# Interface edits in a minibinder against a bacterial response regulator

The target was a bacterial response regulator, and the binder was a 64-residue minibinder.

Target sequence: MADKKILVVDDEVHIRMLYQEELETEGYTVALSDGREPILDVIDREKPLAVVLDIKLGTDLSGLDLLQQIRTREKTLPVILSTAYDSFQHDLKSIAADFYVVKSVDLSELKTKVALAVERAKAFVA

Starting binder: ENPYFRANRPVAEELTREAQREFGRSAPRAELQRAMVERAEREGYSQSEVMVLASLFKRIMAAQ

This is the structural model for those sequences.
Amino acid sequence: MADKKILVVDDEVHIRMLYQEELETEGYTVALSDGREPILDVIDREKPLAVVLDIKLGTDLSGLDLLQQIRTREKTLPVILSTAYDSFQHDLKSIAADFYVVKSVDLSELKTKVALAVERAKAFVA
Amino acid sequence: ENPYFRANRPVAEELTREAQREFGRSAPRAELQRAMVERAEREGYSQSEVMVLASLFKRIMAAQ
């Protein structure tokens, strides 16, 4: 069912594969990006309901830069920032995100925030 | 199970066995997971690798 598609953007294959596996178990369809392809092109192709976006991408652009690019066009698309560092939670650029998750061995927060993001996305369509 | 999980399963199994040897097979799963995570960190696995190994630990314990 493509109507529950989540885009995961992370430069680490470990995280992309982990999030894909865990979210598919929850019933989502998952699209993956390593952050190298222009984010709006990926969004146009995959048409996700929500984006899980890593802040540190190992490219010239951070996830906060990609978030700003998303917001130039997508005002309501839910974005969940995912980071290894809790200090980014207070970065002023993160204000444009809907949710924030610190990477952890406990994935319950990620799953909760994805569910909330999907609910928010569906409310905008209604 | 995706091929990436399959490739990492032997490492996760050994870490799980080591934790069970240290704390006993009936120890709380949270204690066993903490022990295997701490060992993986000492052995130099990255945070993202540790997250994968911890996810595999949960699957290994559920299958027992």

The site combined a helical face of the target, including H14, I15, M17, L18, E21 and E22, with loop residues such as A84 and K103 to V105. The binder met it with its N-terminal loop and helices 1 and 3.

All structures were predicted, and every effect came from comparing computed interfaces, not from measurement. Each candidate was made from the baseline, the best design up to that point.

## F5V

Binder F5, in helix 1, lay against target L18 and E21. In this binder, F5V was predicted to reduce binding. No reliable pose emerged, but valine may have been too short to reach L18.

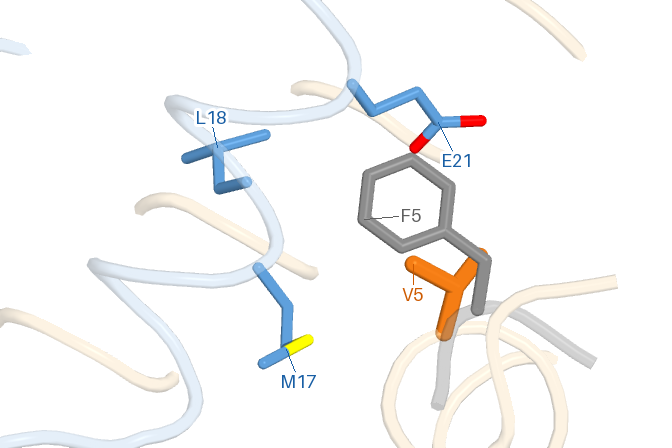
F5V near target M17, L18 and E21, with the old side chain gray, the new one orange and target residues blue. The close-ups each come from a single predicted structure, whose polar contacts are dashed; some don't hold up in repeat predictions, and the text doesn't count them.

## K58R

Binder K58, in helix 3, only grazed target V105. The computed effect of K58R on binding was favorable, and the edit joined the baseline. R58 hydrogen-bonded to the V105 backbone, probably helped by the longer reach of its guanidinium group.

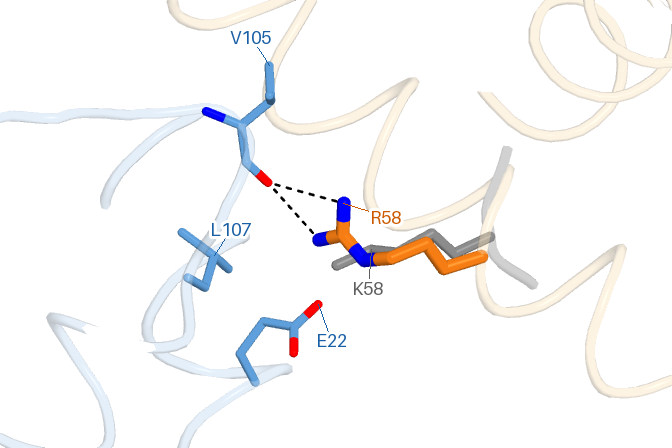
K58R beside target E22, V105 and L107.

## N2W+V52T

Binder N2, in the N-terminal loop, hydrogen-bonded to target E21 and the M17 backbone, while V52 in helix 3 rested on target H14. Incorporating N2W+V52T was expected to reduce affinity sharply. The pose was too uncertain to interpret, and neither edit could be singled out.

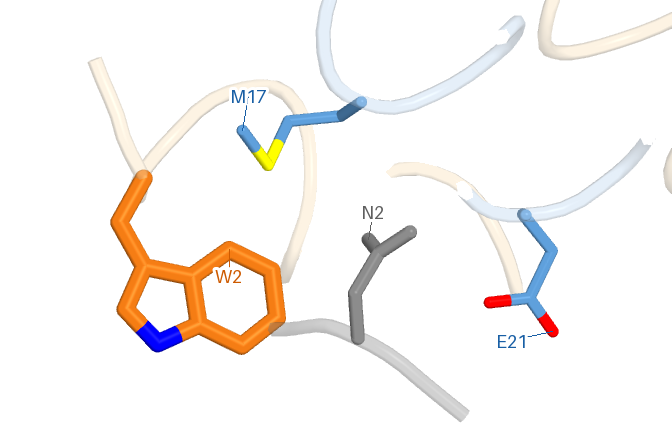
N2W near target M17 and E21, with the variant laid onto the earlier design's pose.

## F5M

This candidate placed methionine where binder F5 met target L18 and E21. It was predicted to bind far more strongly than the baseline, and replaced it. M5 kept both contacts, while binder S48 gained packing against target H14 and binder V52 against L18. A long, flexible hydrophobic chain may have seated better than a rigid ring or a short valine.

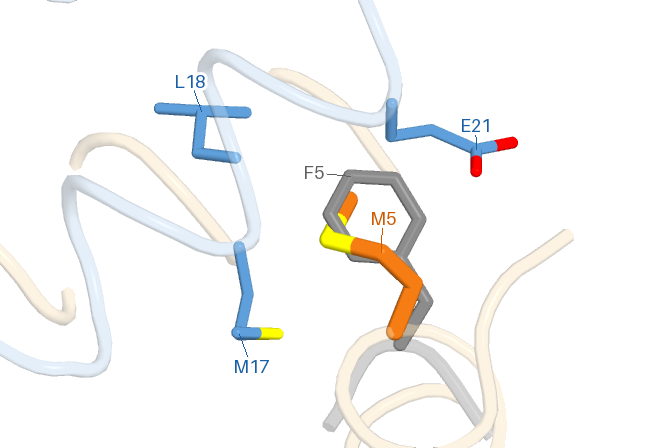
F5M beside target M17, L18 and E21.

## E49G

Binder E49, in helix 3, leaned on target H14. In this binder, E49G greatly reduced modelled binding. Glycine hardly reached H14, and binder S48 lost its hydrogen bond to target E12. Removing the side chain probably cost packing and may have loosened the helix.

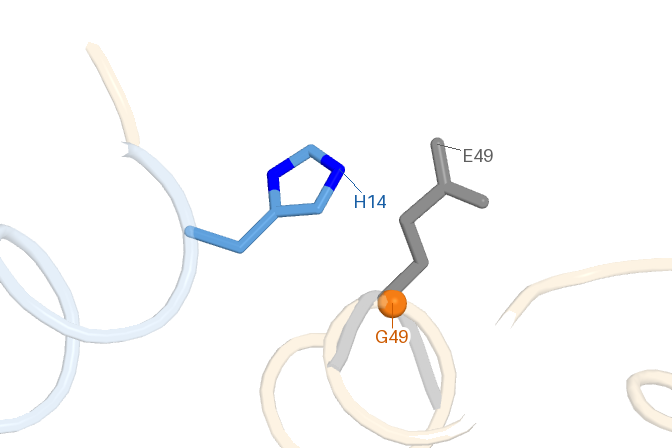
E49G beside target H14.

## V50I

Binder V50, in helix 3, made only glancing contact with target V105. The computed effect of V50I on binding was essentially null, so V50 stayed. Isoleucine remained just as peripheral, which likely explained the tolerance, although binder R59 lost a salt bridge to target E22.

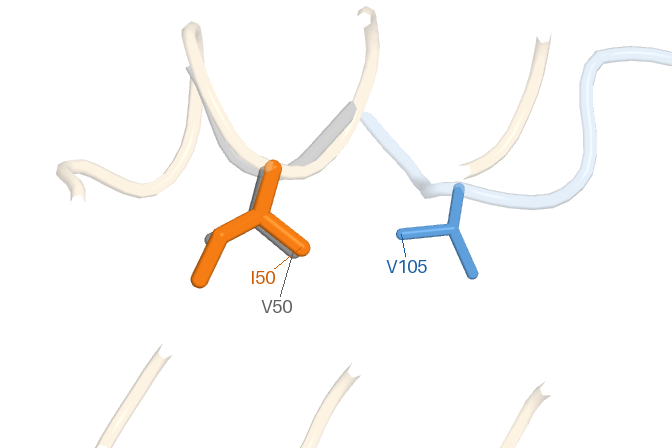
V50I near target V105.

## N2K+V52W

Binder N2 hydrogen-bonded to target M17 and E21, and binder V52 sat against H14 and L18. Incorporating N2K+V52W was predicted to lower affinity greatly. K2 held no lasting contact. W52 added target M17 to its neighbors, but binder Y4 lost both its packing and its hydrogen bond with H14. Either the missing N2 bonds or crowding by tryptophan could have been responsible.

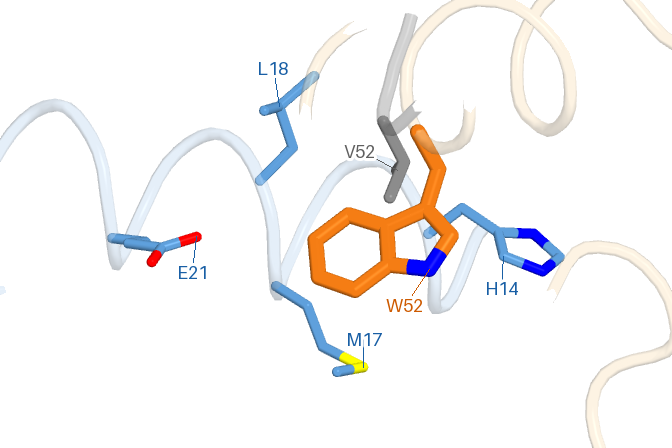
V52W among target H14, M17, L18 and E21.

## R58Y

This candidate substituted tyrosine for binder R58, which bonded to the backbone of target V105. It was modelled as binding far more weakly than the baseline. Y58 found no stable partner. Together with the lysine result, this suggested that arginine's reach and hydrogen-bond geometry suited this loop.

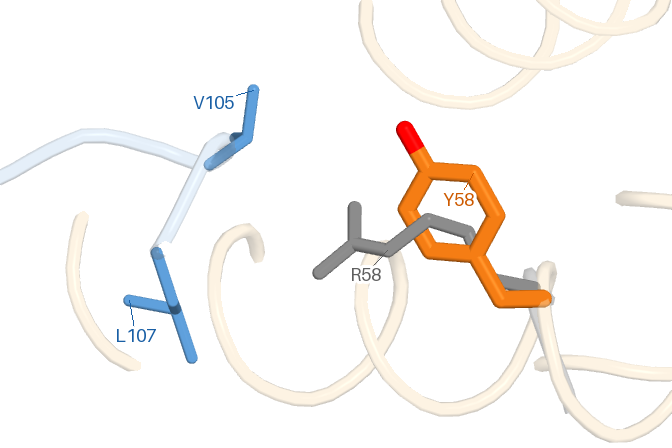
R58Y near target V105 and L107.

## M5R

Binder M5 touched target L18 and E21. In this binder, M5R was predicted to reduce binding severely. R5 formed a salt bridge with E21 but left L18, and hydrogen bonds from binder N2 to target M17 and binder Y4 to target H14 disappeared. The charge pair apparently could not replace nonpolar contact with L18.

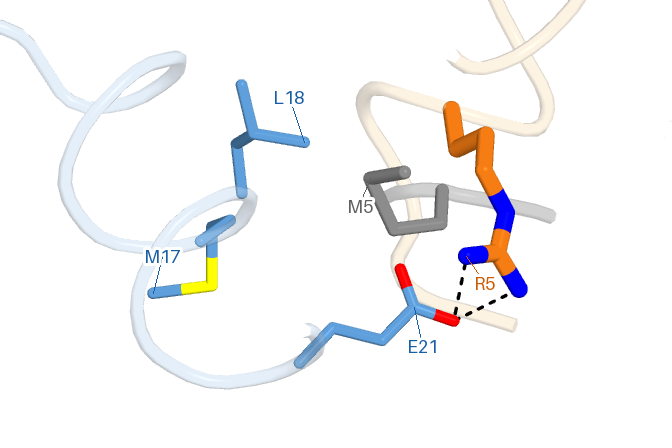
M5R beside target M17, L18 and E21.

## N2F+R59K

Binder N2 bonded to target M17 and E21, while R59 in helix 3 formed salt bridges with target E21 and E22. The computed effect of N2F+R59K on binding was strongly unfavorable. K59 kept both bridges, whereas F2 traded the hydrogen bonds for packing against target M17 and Q20, and binder M5 lost target L18. That pointed toward N2F, without isolating it.

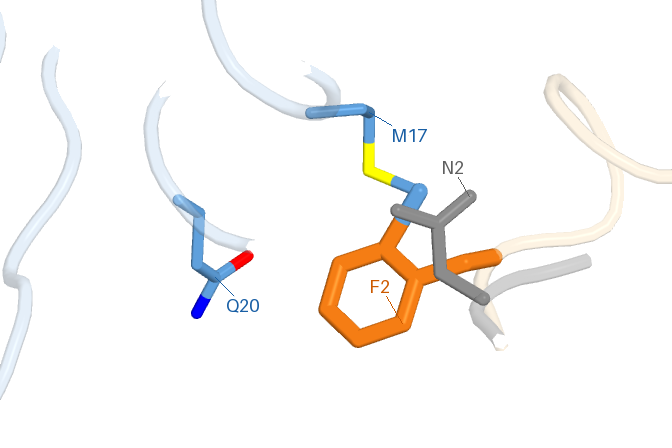
N2F near target M17 and Q20, with the old binder laid onto the new pose.

## Y4L+M51I

Binder Y4, in helix 1, hydrogen-bonded to target H14 and lay against H14 and M17. M51, in helix 3, nestled among target I15, L18, K103, S104 and V105. Incorporating Y4L+M51I was expected to cut affinity steeply.

L4 retained packing but could not make the hydrogen bond, I51 no longer reached L18 or K103, and binder S55 lost its bond to target E22. Branched isoleucine seemed too short to span the target's helix and loop, though either edit could have driven the loss.

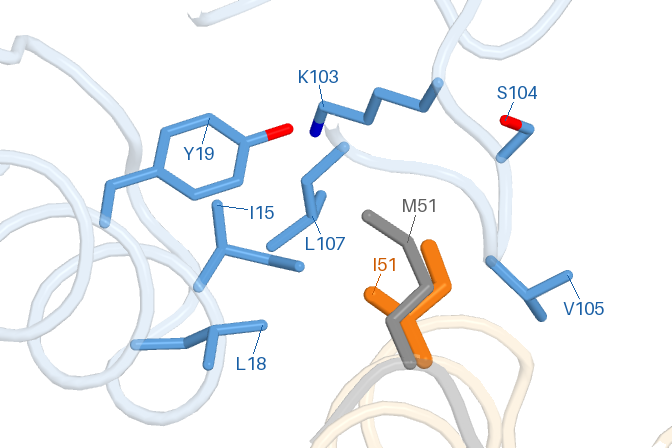
M51I among target I15, L18, Y19, K103, S104, V105 and L107.

## E1M+Q47M

This candidate changed binder E1, close to the like-charged target E21, and Q47 in helix 3, which hydrogen-bonded to the target K103 backbone. With methionine at both, it was predicted to bind more strongly and became the baseline. M1 rested on E21, and M47 exchanged the hydrogen bond for packing against target A84 and K103. Relief of repulsion, added nonpolar contact or both may have helped.

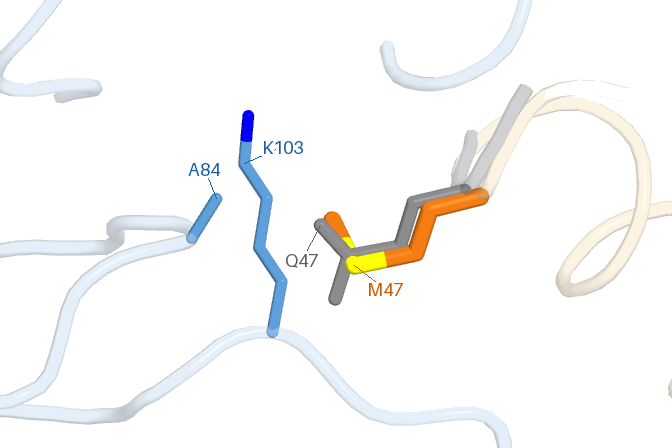
Q47M beside target A84 and K103.

## N2K+E49W

Binder N2 hydrogen-bonded to target M17 and E21, and binder E49 touched H14. In this binder, N2K+E49W greatly reduced predicted binding. K2 kept the backbone bond to E21 and gained a salt bridge to target E24, but lost asparagine's other bonds, and binder M1 came off E21. W49 still touched H14, so position 2 was the likelier, though unproven, cause.

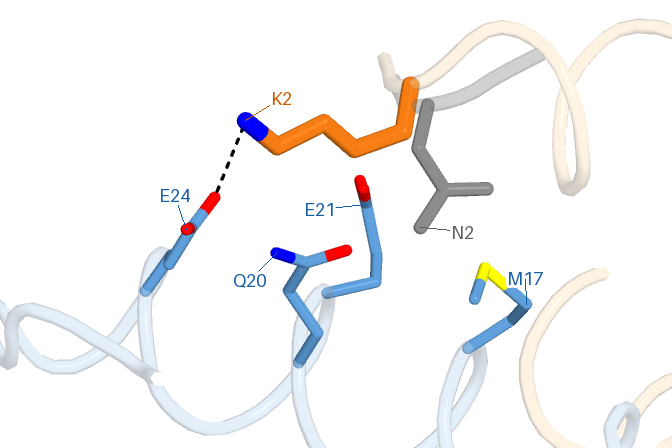
N2K near target M17, Q20, E21 and E24.

## N2Y+V52I

Binder N2 held its bonds to target M17 and E21, and binder V52 contacted H14 and L18. The computed effect of N2Y+V52I on binding was highly unfavorable. I52 preserved valine's contacts. Y2 lost the M17 backbone bond and bonded to H14, while binder Y4 lost its own H14 bond and its M17 packing. The two tyrosines may have competed for one patch, although V52I was not tested alone.

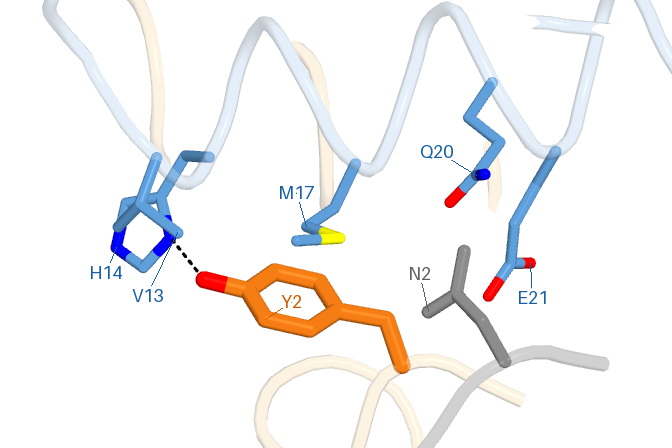
N2Y among target V13, H14, M17, Q20 and E21.

## R59N

Binder R59 now formed a salt bridge with target E21 and a hydrogen bond with T25. Incorporating R59N left expected affinity about the same, and R59 stayed. N59 had no persistent contact, but binder R58 gained a salt bridge to target E22, which may have compensated.

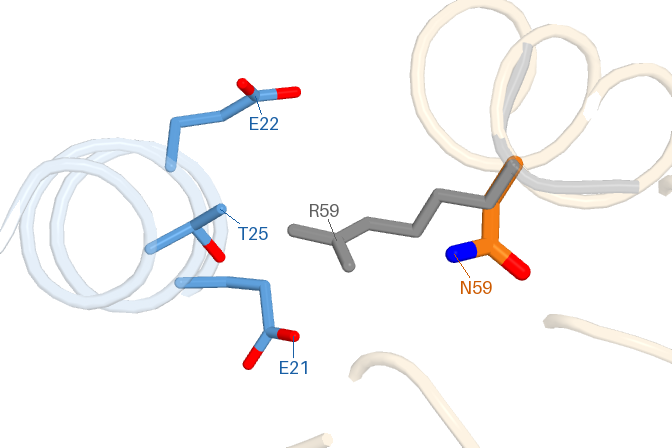
R59N near target E21, E22 and T25.

## M1K

This candidate put lysine in place of binder M1, which rested on target E21. It was predicted to bind far more weakly than the baseline. Despite its opposite charge, K1 did not settle on E21, and binder N2 lost its backbone bond there. Methionine's packing may have steadied the terminus.

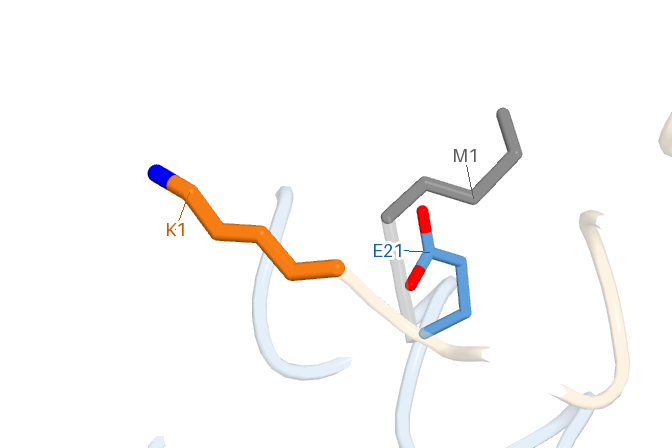
M1K near target E21.

## S26G

Binder S26 lay in a loop without sustained target contact. In this binder, S26G did not appreciably alter modelled binding and was not kept. G26 also made no lasting contact, consistent with a position outside the interface.

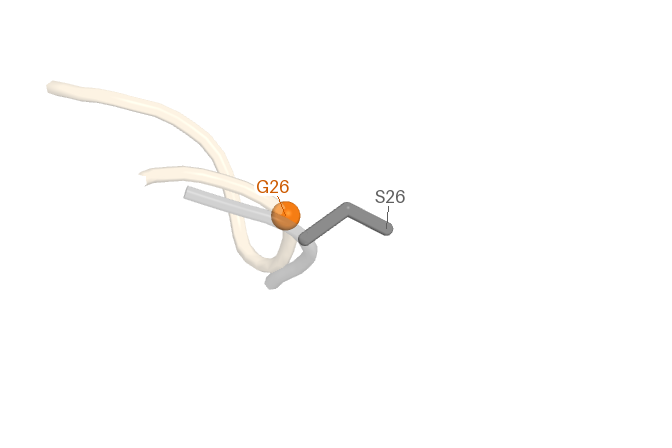
S26G, with no target residue close enough to be drawn.

## E1M+F5M+Q47M+K58R

The best design overall carried these four edits. It had a confidently predicted interface and ranked far above the start.

Final binder: MNPYMRANRPVAEELTREAQREFGRSAPRAELQRAMVERAEREGYSMSEVMVLASLFRRIMAAQ

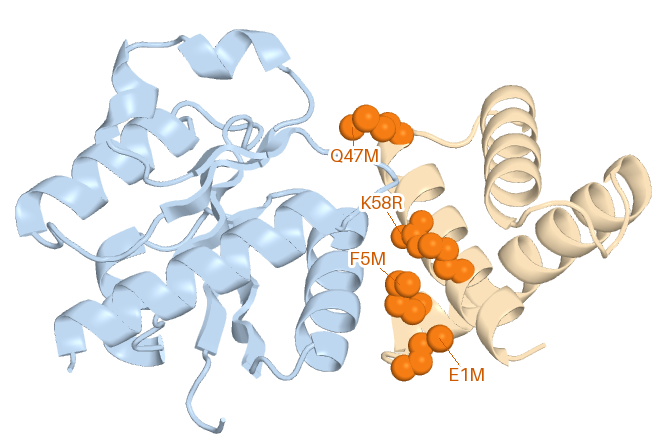
The final complex, with the target pale blue, the binder pale orange and side chains differing from the start as orange spheres.

## What the predictions favored

The predictions favored flexible hydrophobic side chains over the target's nonpolar surface: binder M5 on L18, M51 between I15, L18 and the K103 to V105 loop, and V52 on H14 and L18. Methionines at binder positions 1 and 47 helped as a pair.

Around that core, they favored binder R58 bonded to the target V105 backbone, E49 against target H14, Y4 bonded to H14, and a small, polar N2 bonded to target M17 and E21. The evidence for N2, Y4, M51 and V52 came only from paired edits, though every candidate that replaced N2 fared far worse. Binder positions 26, 50 and 59 tolerated the single edits tried.

The changes to avoid were larger residues at binder position 2, valine or arginine at 5, glycine at 49, tyrosine at 58 and lysine at 1. Even beside the target's glutamates, positive charge was disfavored where it displaced close packing or hydrogen bonds.